One tryptophan, touched by both CDR1 and CDR3 of the starting nanobody, stood out in an aromatic-rich site on the target, an SH3 domain-containing protein. All structures and effects on binding described here were computed, not measured.

Target sequence: MKYIVIQSHVSNYPNPISLEKGDTVLIGNKYVGPENWNNWVYCYEERNNREGWVPEQIIHSKSKSVGFIIERYTAKELNVNVGEILVGSKELNGWIWCENVDKEAEGWVPKQNLGIS

Starting nanobody: QVQLVETGGGLVQPGGSLRLSCTASGFTLFVAASYWVRQAPGKGLEWLSGIRELIGSTSYARSVKGRFTISRDNAKNTLYLQMNSLQPDDTAVYFCVKVTDRPPRSGIIEYWGQGTQVTVSS

Backbone model:
């Protein structure tokens, strides 16, 4: 689906969490914030020594504090400016995985920053 | 209102010790990391020590490793810096910093305290 950016989005985090199927994670807090972005869980992944927010849907919990990943995922975000046209392919928990073909870049963008093009 | 207040600074002789405290209030967002930074007179900011809140792991700048210890008391919402073997070069304003994070990794916001003065003088 094509989107137009209606509010800019910038992220400057160089090492986003990236997970493969079968990875073990330490499970932390659920996200609570004003954006109403539900079902995000803060996790630590030991193999690559990374941490970040992970969609709850891709975690199979073994216990309150330990789980494993059932689907490949990366928390990479896409920096975008108002007026840019993006192609969205997947939506998770208030975010859309987008591609900017002109810049050869892709990543998550908040759905609230996008309008239908 | 988010507020960070540092206490425990002051004047100390070389070789002495101080413990800095940083009490946080008004945080409704997840804090991913906390650290201590200092600024000596006429110099830039120097990162000293940090703690990753989920796993509790700590790290230290080379200049303070072995002398400074970061710790926390989550029940009191307080971050500590124990400073031992202080030298005149440790004279600075010391700042508490808390890093919030939101999904997926978009808008890392650093909240800074007002700072507390540490003076090491013979």
């Amino acid at each position: 689906m094509k989107y137009i950016v209606i509010q800019s989005h910038v992220s400057n985090y160089p090492n986003p969490i990236s997970l493969e199927k079968g990875d073990t994670v330490l499970i932390g807090n659920k996200y609570v914030g004003p954006e109403n972005w539900n079902n995000w869980v803060y996790c630590y992944e030991e193999r690559n020594n990374r941490e970040g927010w992970v969609p709850e849907q891709i975690i199979h919990s073994k216990s309150k504090s330990v789980g494993f990943i059932i689907e490949r995922y990366t928390a990479k975000e896409l920096n975008v400016n108002v007026g840019e046209i993006l192609v969205g392919s997947k939506e998770l928990n208030g975010w859309i995985w987008c591609e900017n073909v002109d810049k050869e870049a892709e990543g998550w963008v908040p759905k609230q920053n996008l309008g239908i093009s | 209102q988010v507020q960070l207040v540092e206490t425990g600074g002051g004047l100390v002789q070389p070789g002495g010790s101080l413990r800095l405290s940083c009490t946080a209030s008004g945080f409704t967002l997840f804090v991913a990391a906390s650290y201590w930074v200092r600024q000596a007179p006429g110099k830039g900011l120097e990162w000293l020590s940090g703690i990753r809140e989920l796993i509790g792991s700590t790290s230290y700048a080379r200049s303070v490793k072995g002398r400074f210890t970061i710790s926390r008391d989550n029940a009191k919402n307080t971050l500590y810096l124990q400073m031992n073997s202080l030298q005149p070069d440790d004279t600075a304003v010391y700042f508490c910093v808390k890093v919030t994070d939101r999904p997926p990794r978009s808008g890392i916001i650093e909240y800074w305290g007002q700072g507390t003065q540490v003076t090491v003088s013979s």

That residue was the target's Trp53 (numbering is sequential along each chain, not an antibody scheme). The binder's CDR3 laid Arg102, Pro103 and Pro104 against the site's tryptophans, while its CDR1 and CDR2 covered the strands around target Tyr42. Each variant was made from, and compared with, the baseline: the best binder so far.

Leu54Gln with Asp101Leu was predicted to be strongly deleterious. Leu54 in CDR2 had rested on target Leu26, Tyr42, Cys43 and Tyr44, whereas Asp101 in CDR3 had only grazed the site. No reliable pose emerged. A polar amide may have suited that hydrophobic patch poorly, but either substitution could have been responsible.

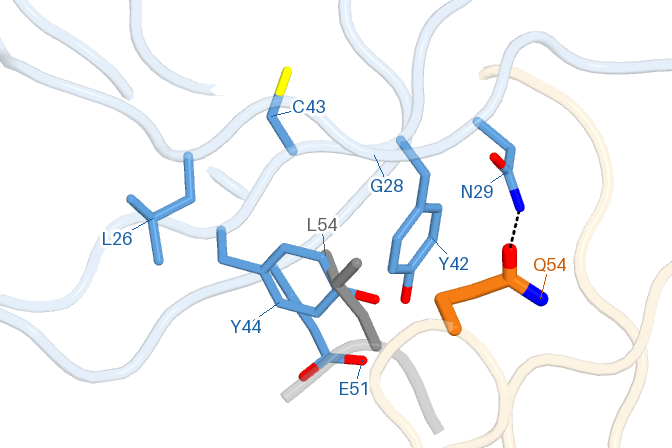
Leu54Gln, with the old side chain gray, the new one orange, and target residues including Leu26, Tyr42 and Tyr44 blue. Dashes in these pictures mark polar contacts in a single prediction; only those that persist from model to model count as bonds in the text.

With Arg105Ala in CDR3, computed binding went up. Alanine kept arginine's contact with target Tyr13 and its backbone hydrogen bond to Glu77, adding another to Ser11 and packing against Ala75 and Glu77. The smaller side chain probably let the loop settle closer. This became the baseline.

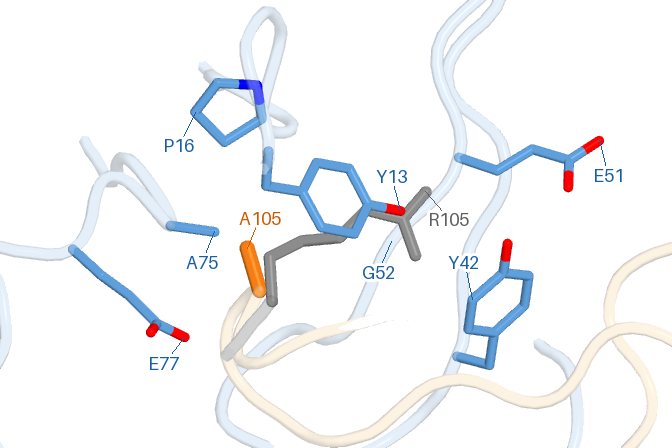
Arg105Ala beside target Tyr13, Ala75 and Glu77.

Leu29Gly with Ser106Gly was predicted to be beneficial. In CDR1, Leu29 had made no lasting contact, and glycine brushed target Val32. In CDR3, Gly106 gave up serine's hydrogen bonds to target Glu77. Binder Arg102 gained packing on target Trp95, while Ala105 stopped packing against Glu77. Glycine's flexibility may have eased the fit, though neither substitution was tested alone. Both were carried forward.

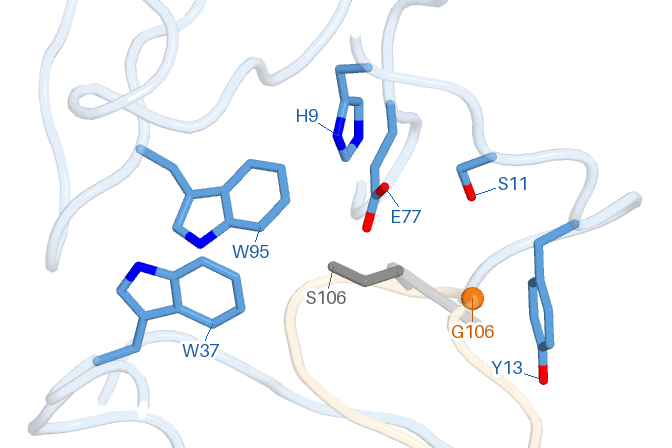
Ser106Gly near target Ser11, Tyr13 and Glu77.

Pro104Tyr sent computed binding sharply down. The proline had nestled among target Trp40, Ala75, Glu77, Trp95 and Trp108, and the variant could not be placed with confidence. Tyrosine was probably too large for this pocket and lacked proline's backbone constraint.

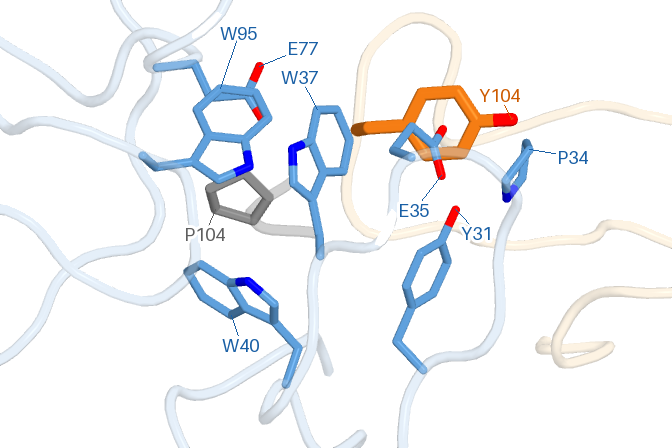
Pro104Tyr, overlaid on the baseline pose, near target Trp37, Trp40 and Trp95.

Asp101Val with Pro103Ile was predicted to be very harmful. Val101 packed against target Tyr13, Tyr42 and Trp53, and Ile103 added Trp37 and Trp95 to proline's partners, Tyr31, Trp40 and Trp53. Between them, however, binder Arg102 lost target Tyr31, Trp37 and the salt bridge it had by then formed with Glu77. Extra hydrophobic contact apparently could not offset disturbing the arginine.

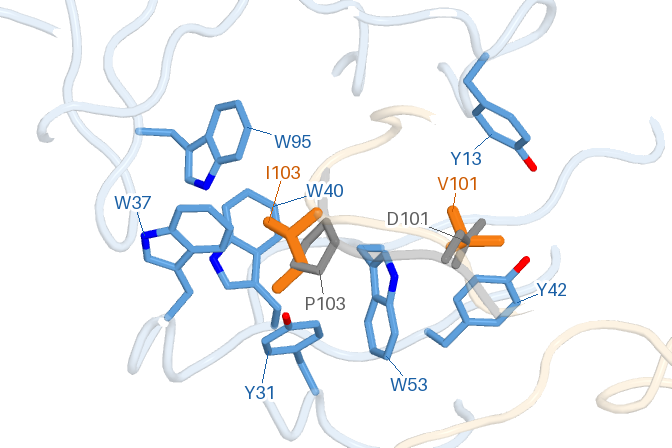
Asp101Val and Pro103Ile among target Tyr31, Trp40, Tyr42 and Trp53.

After Thr28Gln with Gly106Asn, computed binding went down. Position 28 in CDR1 skimmed target Val32 either way, and Asn106 added only a glancing contact with target Asn12. These small differences did not explain the loss.

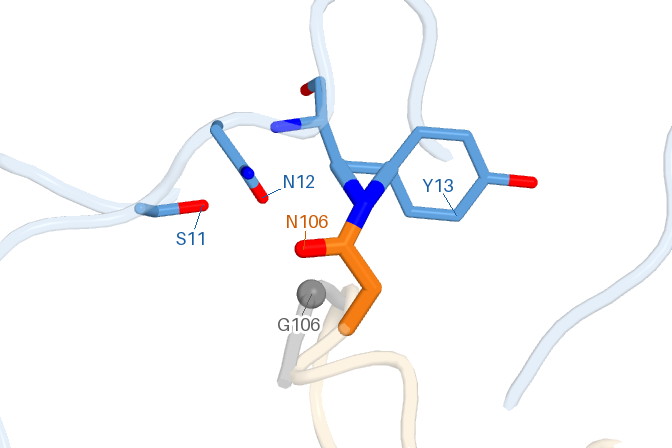
Gly106Asn beside target Ser11, Asn12 and Tyr13.

The CDR3 pair Arg102Gly and Ile108Leu was predicted to be highly deleterious, and gave no dependable pose. Ile108 had leaned on target Tyr13, and leucine was a conservative replacement. Glycine removed a side chain that had lain against target Tyr31, Trp37 and Trp95 and paired with Glu77, making it the likelier cause.

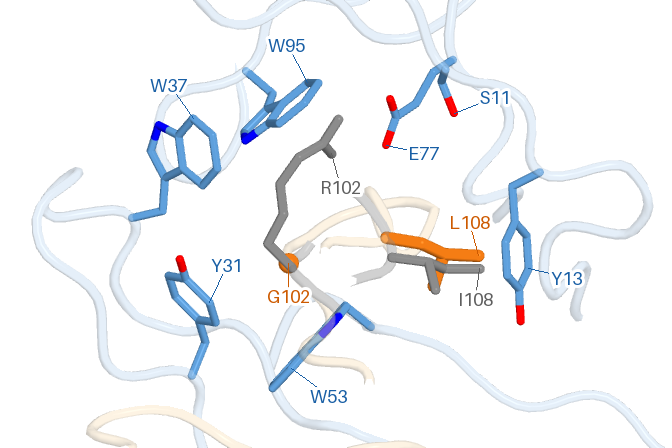
Arg102Gly and Ile108Leu with target Tyr13, Tyr31, Trp37 and Glu77.

Leu54Ile with Pro103Glu drove computed binding far down, leaving the pose uncertain. Isoleucine changed the branching of a side chain that had fitted target Tyr42, Cys43 and Tyr44. Glutamate put a charge where proline had met aromatic rings, plausibly the greater cost.

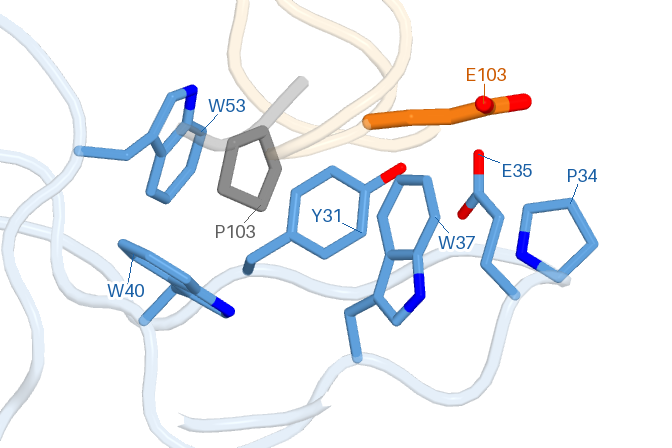
Pro103Glu, overlaid on the baseline pose, near target Tyr31, Trp40 and Trp53.

Pro103Met alone was predicted to be severely harmful, and no trustworthy complex was obtained. Since methionine is also nonpolar, hydrophobicity seemed insufficient against target Tyr31, Trp40 and Trp53. Proline's compact ring, which stacks well on aromatic faces and stiffens a loop, probably mattered.

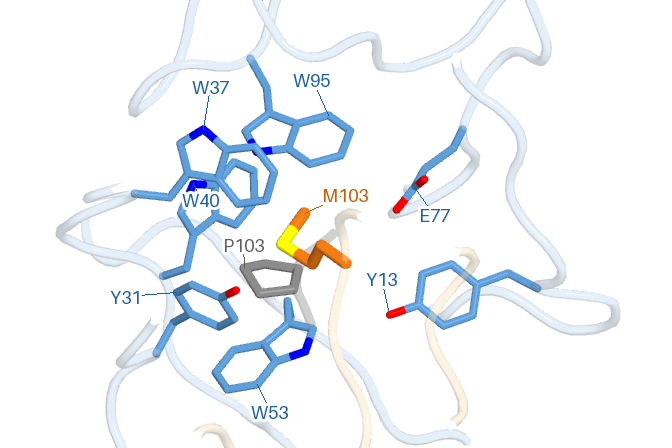
Pro103Met among target Tyr31, Trp40 and Trp53.

When Arg102Leu accompanied Pro103Met, computed binding again fell steeply, with no settled pose. Leucine could not reproduce the salt bridge to target Glu77, but its effect was obscured because Pro103Met had already caused a large predicted loss alone.

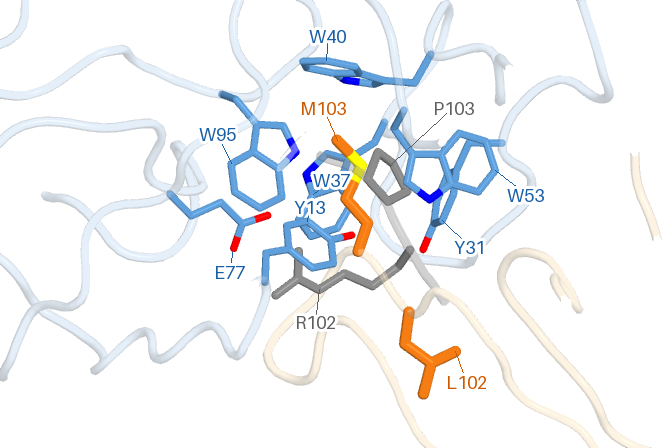
Arg102Leu and Pro103Met near target Tyr31, Trp37, Trp53 and Glu77.

Ala32Met with Ile108Leu was predicted to be helpful. Ala32 in CDR1 had scarcely reached target Tyr42, whereas the longer methionine packed against it, a pairing that suits a polarizable sulfur. Leu108 kept the contact with target Tyr13. Binder Asp101 lost its hydrogen bond to target Trp53, and Ala105 its packing on Ala75, both apparently affordable. The two substitutions entered the baseline.

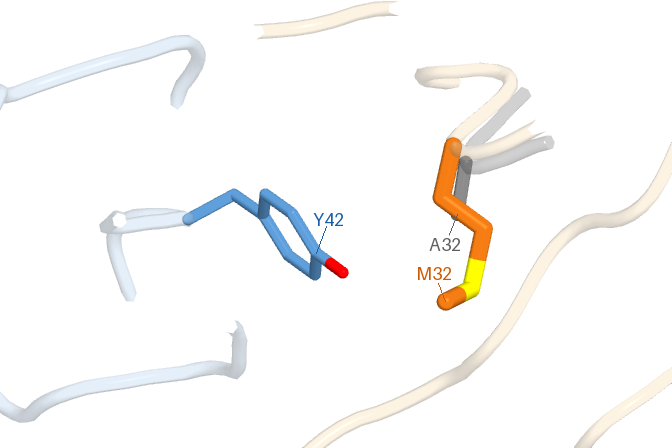
Ala32Met beside target Tyr42.

Arg102Val with Gly106Val was predicted to be strongly deleterious. Of arginine's target partners, Val102 retained only Trp37, and binder Pro104 lost target Trp108. Val106 gained packing on target Trp95 and a backbone hydrogen bond to Glu77, and Asp101 bonded to Tyr13 and Trp53, but this seemingly rearranged loop did not compensate.

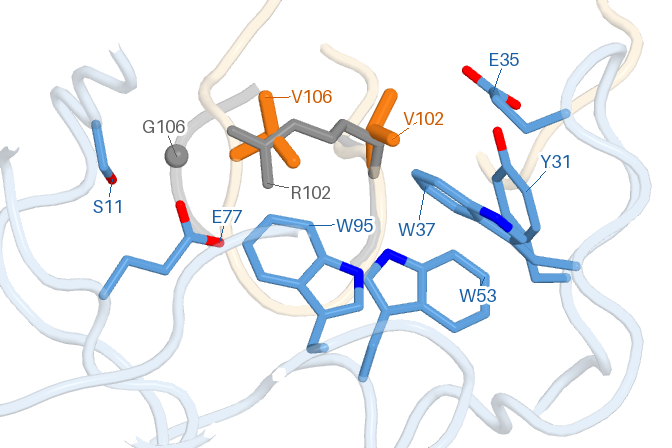
Arg102Val and Gly106Val with target Trp37, Glu77 and Trp95.

With Arg52Asn in CDR2, computed binding dropped greatly and the binder could not be reliably positioned. Arginine had made a hydrogen bond to target Asn49 and a salt bridge with Glu51. The short, neutral asparagine lacked the charge, and probably the reach, to replace it.

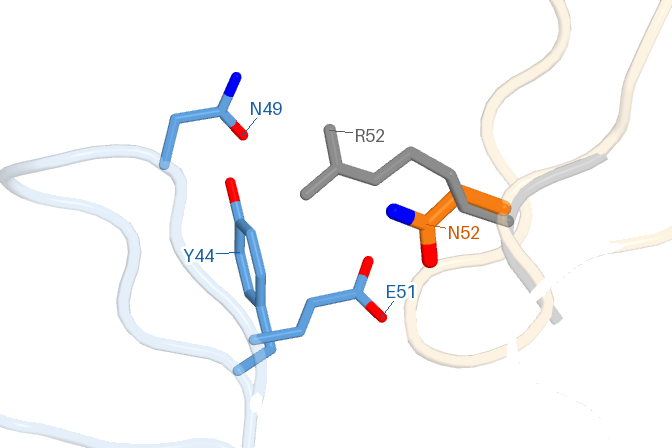
Arg52Asn, overlaid on the baseline pose, near target Tyr44, Asn49 and Glu51.

Phe30Ala with Gly106Ala was predicted to be very harmful. The CDR1 phenylalanine had covered target Asn29 and Tyr42, while Ala30 met only Trp53. Position 106 remained at the fringe of the interface. Losing the broad ring was the more evident explanation, though losing glycine may have contributed.

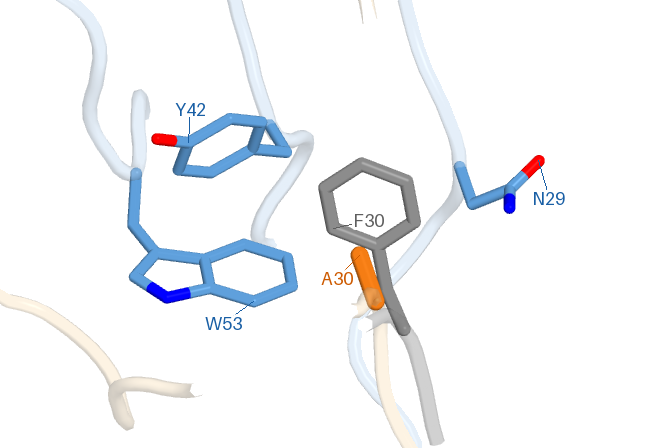
Phe30Ala with target Asn29, Tyr42 and Trp53.

The reversion Leu108Ile was predicted to be neutral. Both isomers packed against target Tyr13, and the baseline kept leucine. This pointed to Ala32Met as the source of the earlier gain, and supported attributing the loss from Arg102Gly with Ile108Leu to the glycine.

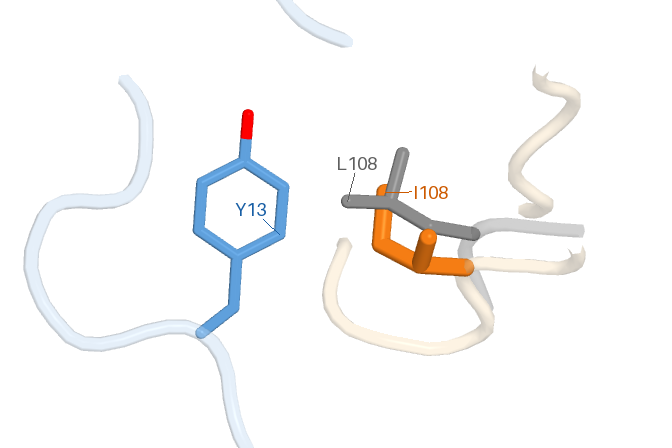
Leu108Ile beside target Tyr13.

Leu54Ser with Pro104Trp took computed binding far down, without a credible pose. Serine offered little nonpolar surface to target Tyr42 and Tyr44, while tryptophan probably overfilled the pocket by target Trp40 and Trp95. Either might have sufficed.

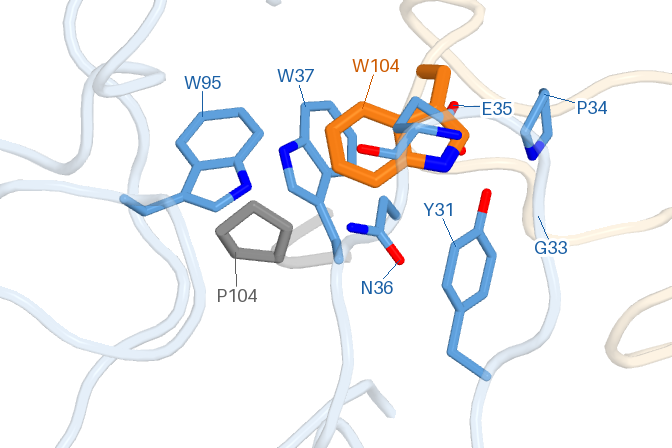
Pro104Trp, overlaid on the baseline pose, near target Tyr31, Trp37 and Trp95.

Phe30Met with Leu54Trp was predicted to be highly deleterious. Met30 kept target Asn29 but exchanged Tyr42 for Trp53. Trp54 retained leucine's partners and reached target Ile27 and Gly28, yet binder Arg52 lost its hydrogen bond to Asn49 and binder Ile55 lost Tyr44. The bulky indole may have displaced its CDR2 neighbours, and new packing by Ala105 on target Pro16 and Ala75 did not rescue the variant.

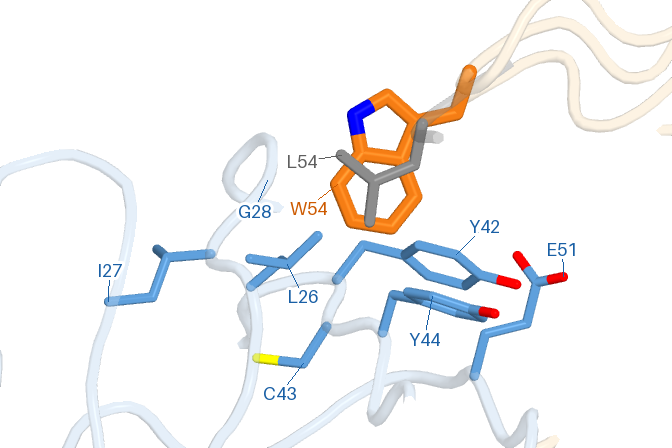
Leu54Trp with target Ile27, Gly28, Tyr42 and Tyr44.

After Arg102Lys, computed binding went down sharply. Lysine kept target Tyr31 but lost Trp37 and Trp95, and formed its salt bridge with Glu35 instead of Glu77. Positive charge alone thus seemed inadequate: arginine's flat guanidinium group can lie against aromatic rings while pairing with a carboxylate.

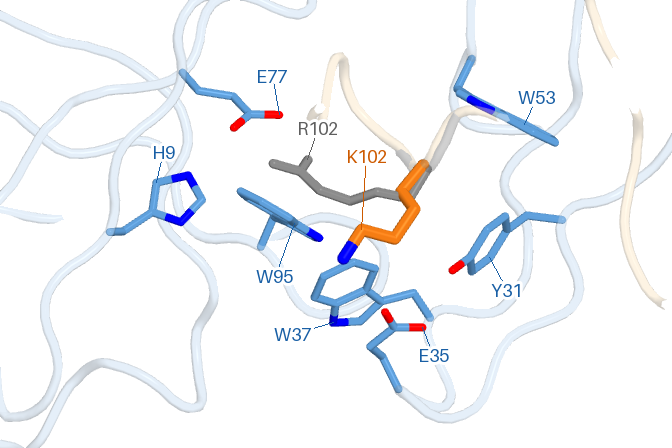
Arg102Lys among target Tyr31, Glu35, Trp37, Glu77 and Trp95.

The best design carried Leu29Gly, Ala32Met, Arg105Ala, Ser106Gly and Ile108Leu. Its computed binding was far better than that of the start, and its interface was modelled with confidence.

Final nanobody: QVQLVETGGGLVQPGGSLRLSCTASGFTGFVMASYWVRQAPGKGLEWLSGIRELIGSTSYARSVKGRFTISRDNAKNTLYLQMNSLQPDDTAVYFCVKVTDRPPAGGLIEYWGQGTQVTVSS

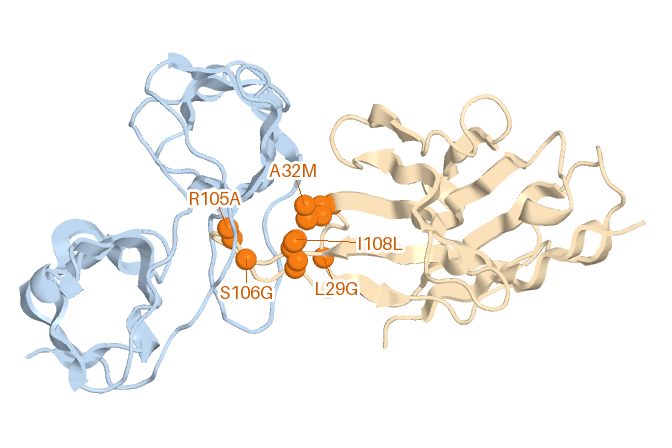
The final complex, with the target pale blue, the binder pale orange and the side chains that differ from the start as orange spheres.

Overall, the predictions favored a binder whose CDR3 presented Arg102, Pro103 and Pro104 to the target's tryptophans, with the arginine also reaching target Glu77. They preferred small residues immediately afterwards, alanine at 105 and, less certainly, glycine at 106, while position 108 accepted leucine or isoleucine. Around target Tyr42 and Tyr44, they favored well-fitted hydrophobic side chains, namely binder Met32 and, on the evidence of paired substitutions only, Phe30 and Leu54. Beside these, binder Arg52 supplied a long, positive partner for target Glu51. The changes to avoid were replacing either proline or either of these arginines, and probably shrinking position 30 or making position 54 polar or oversized.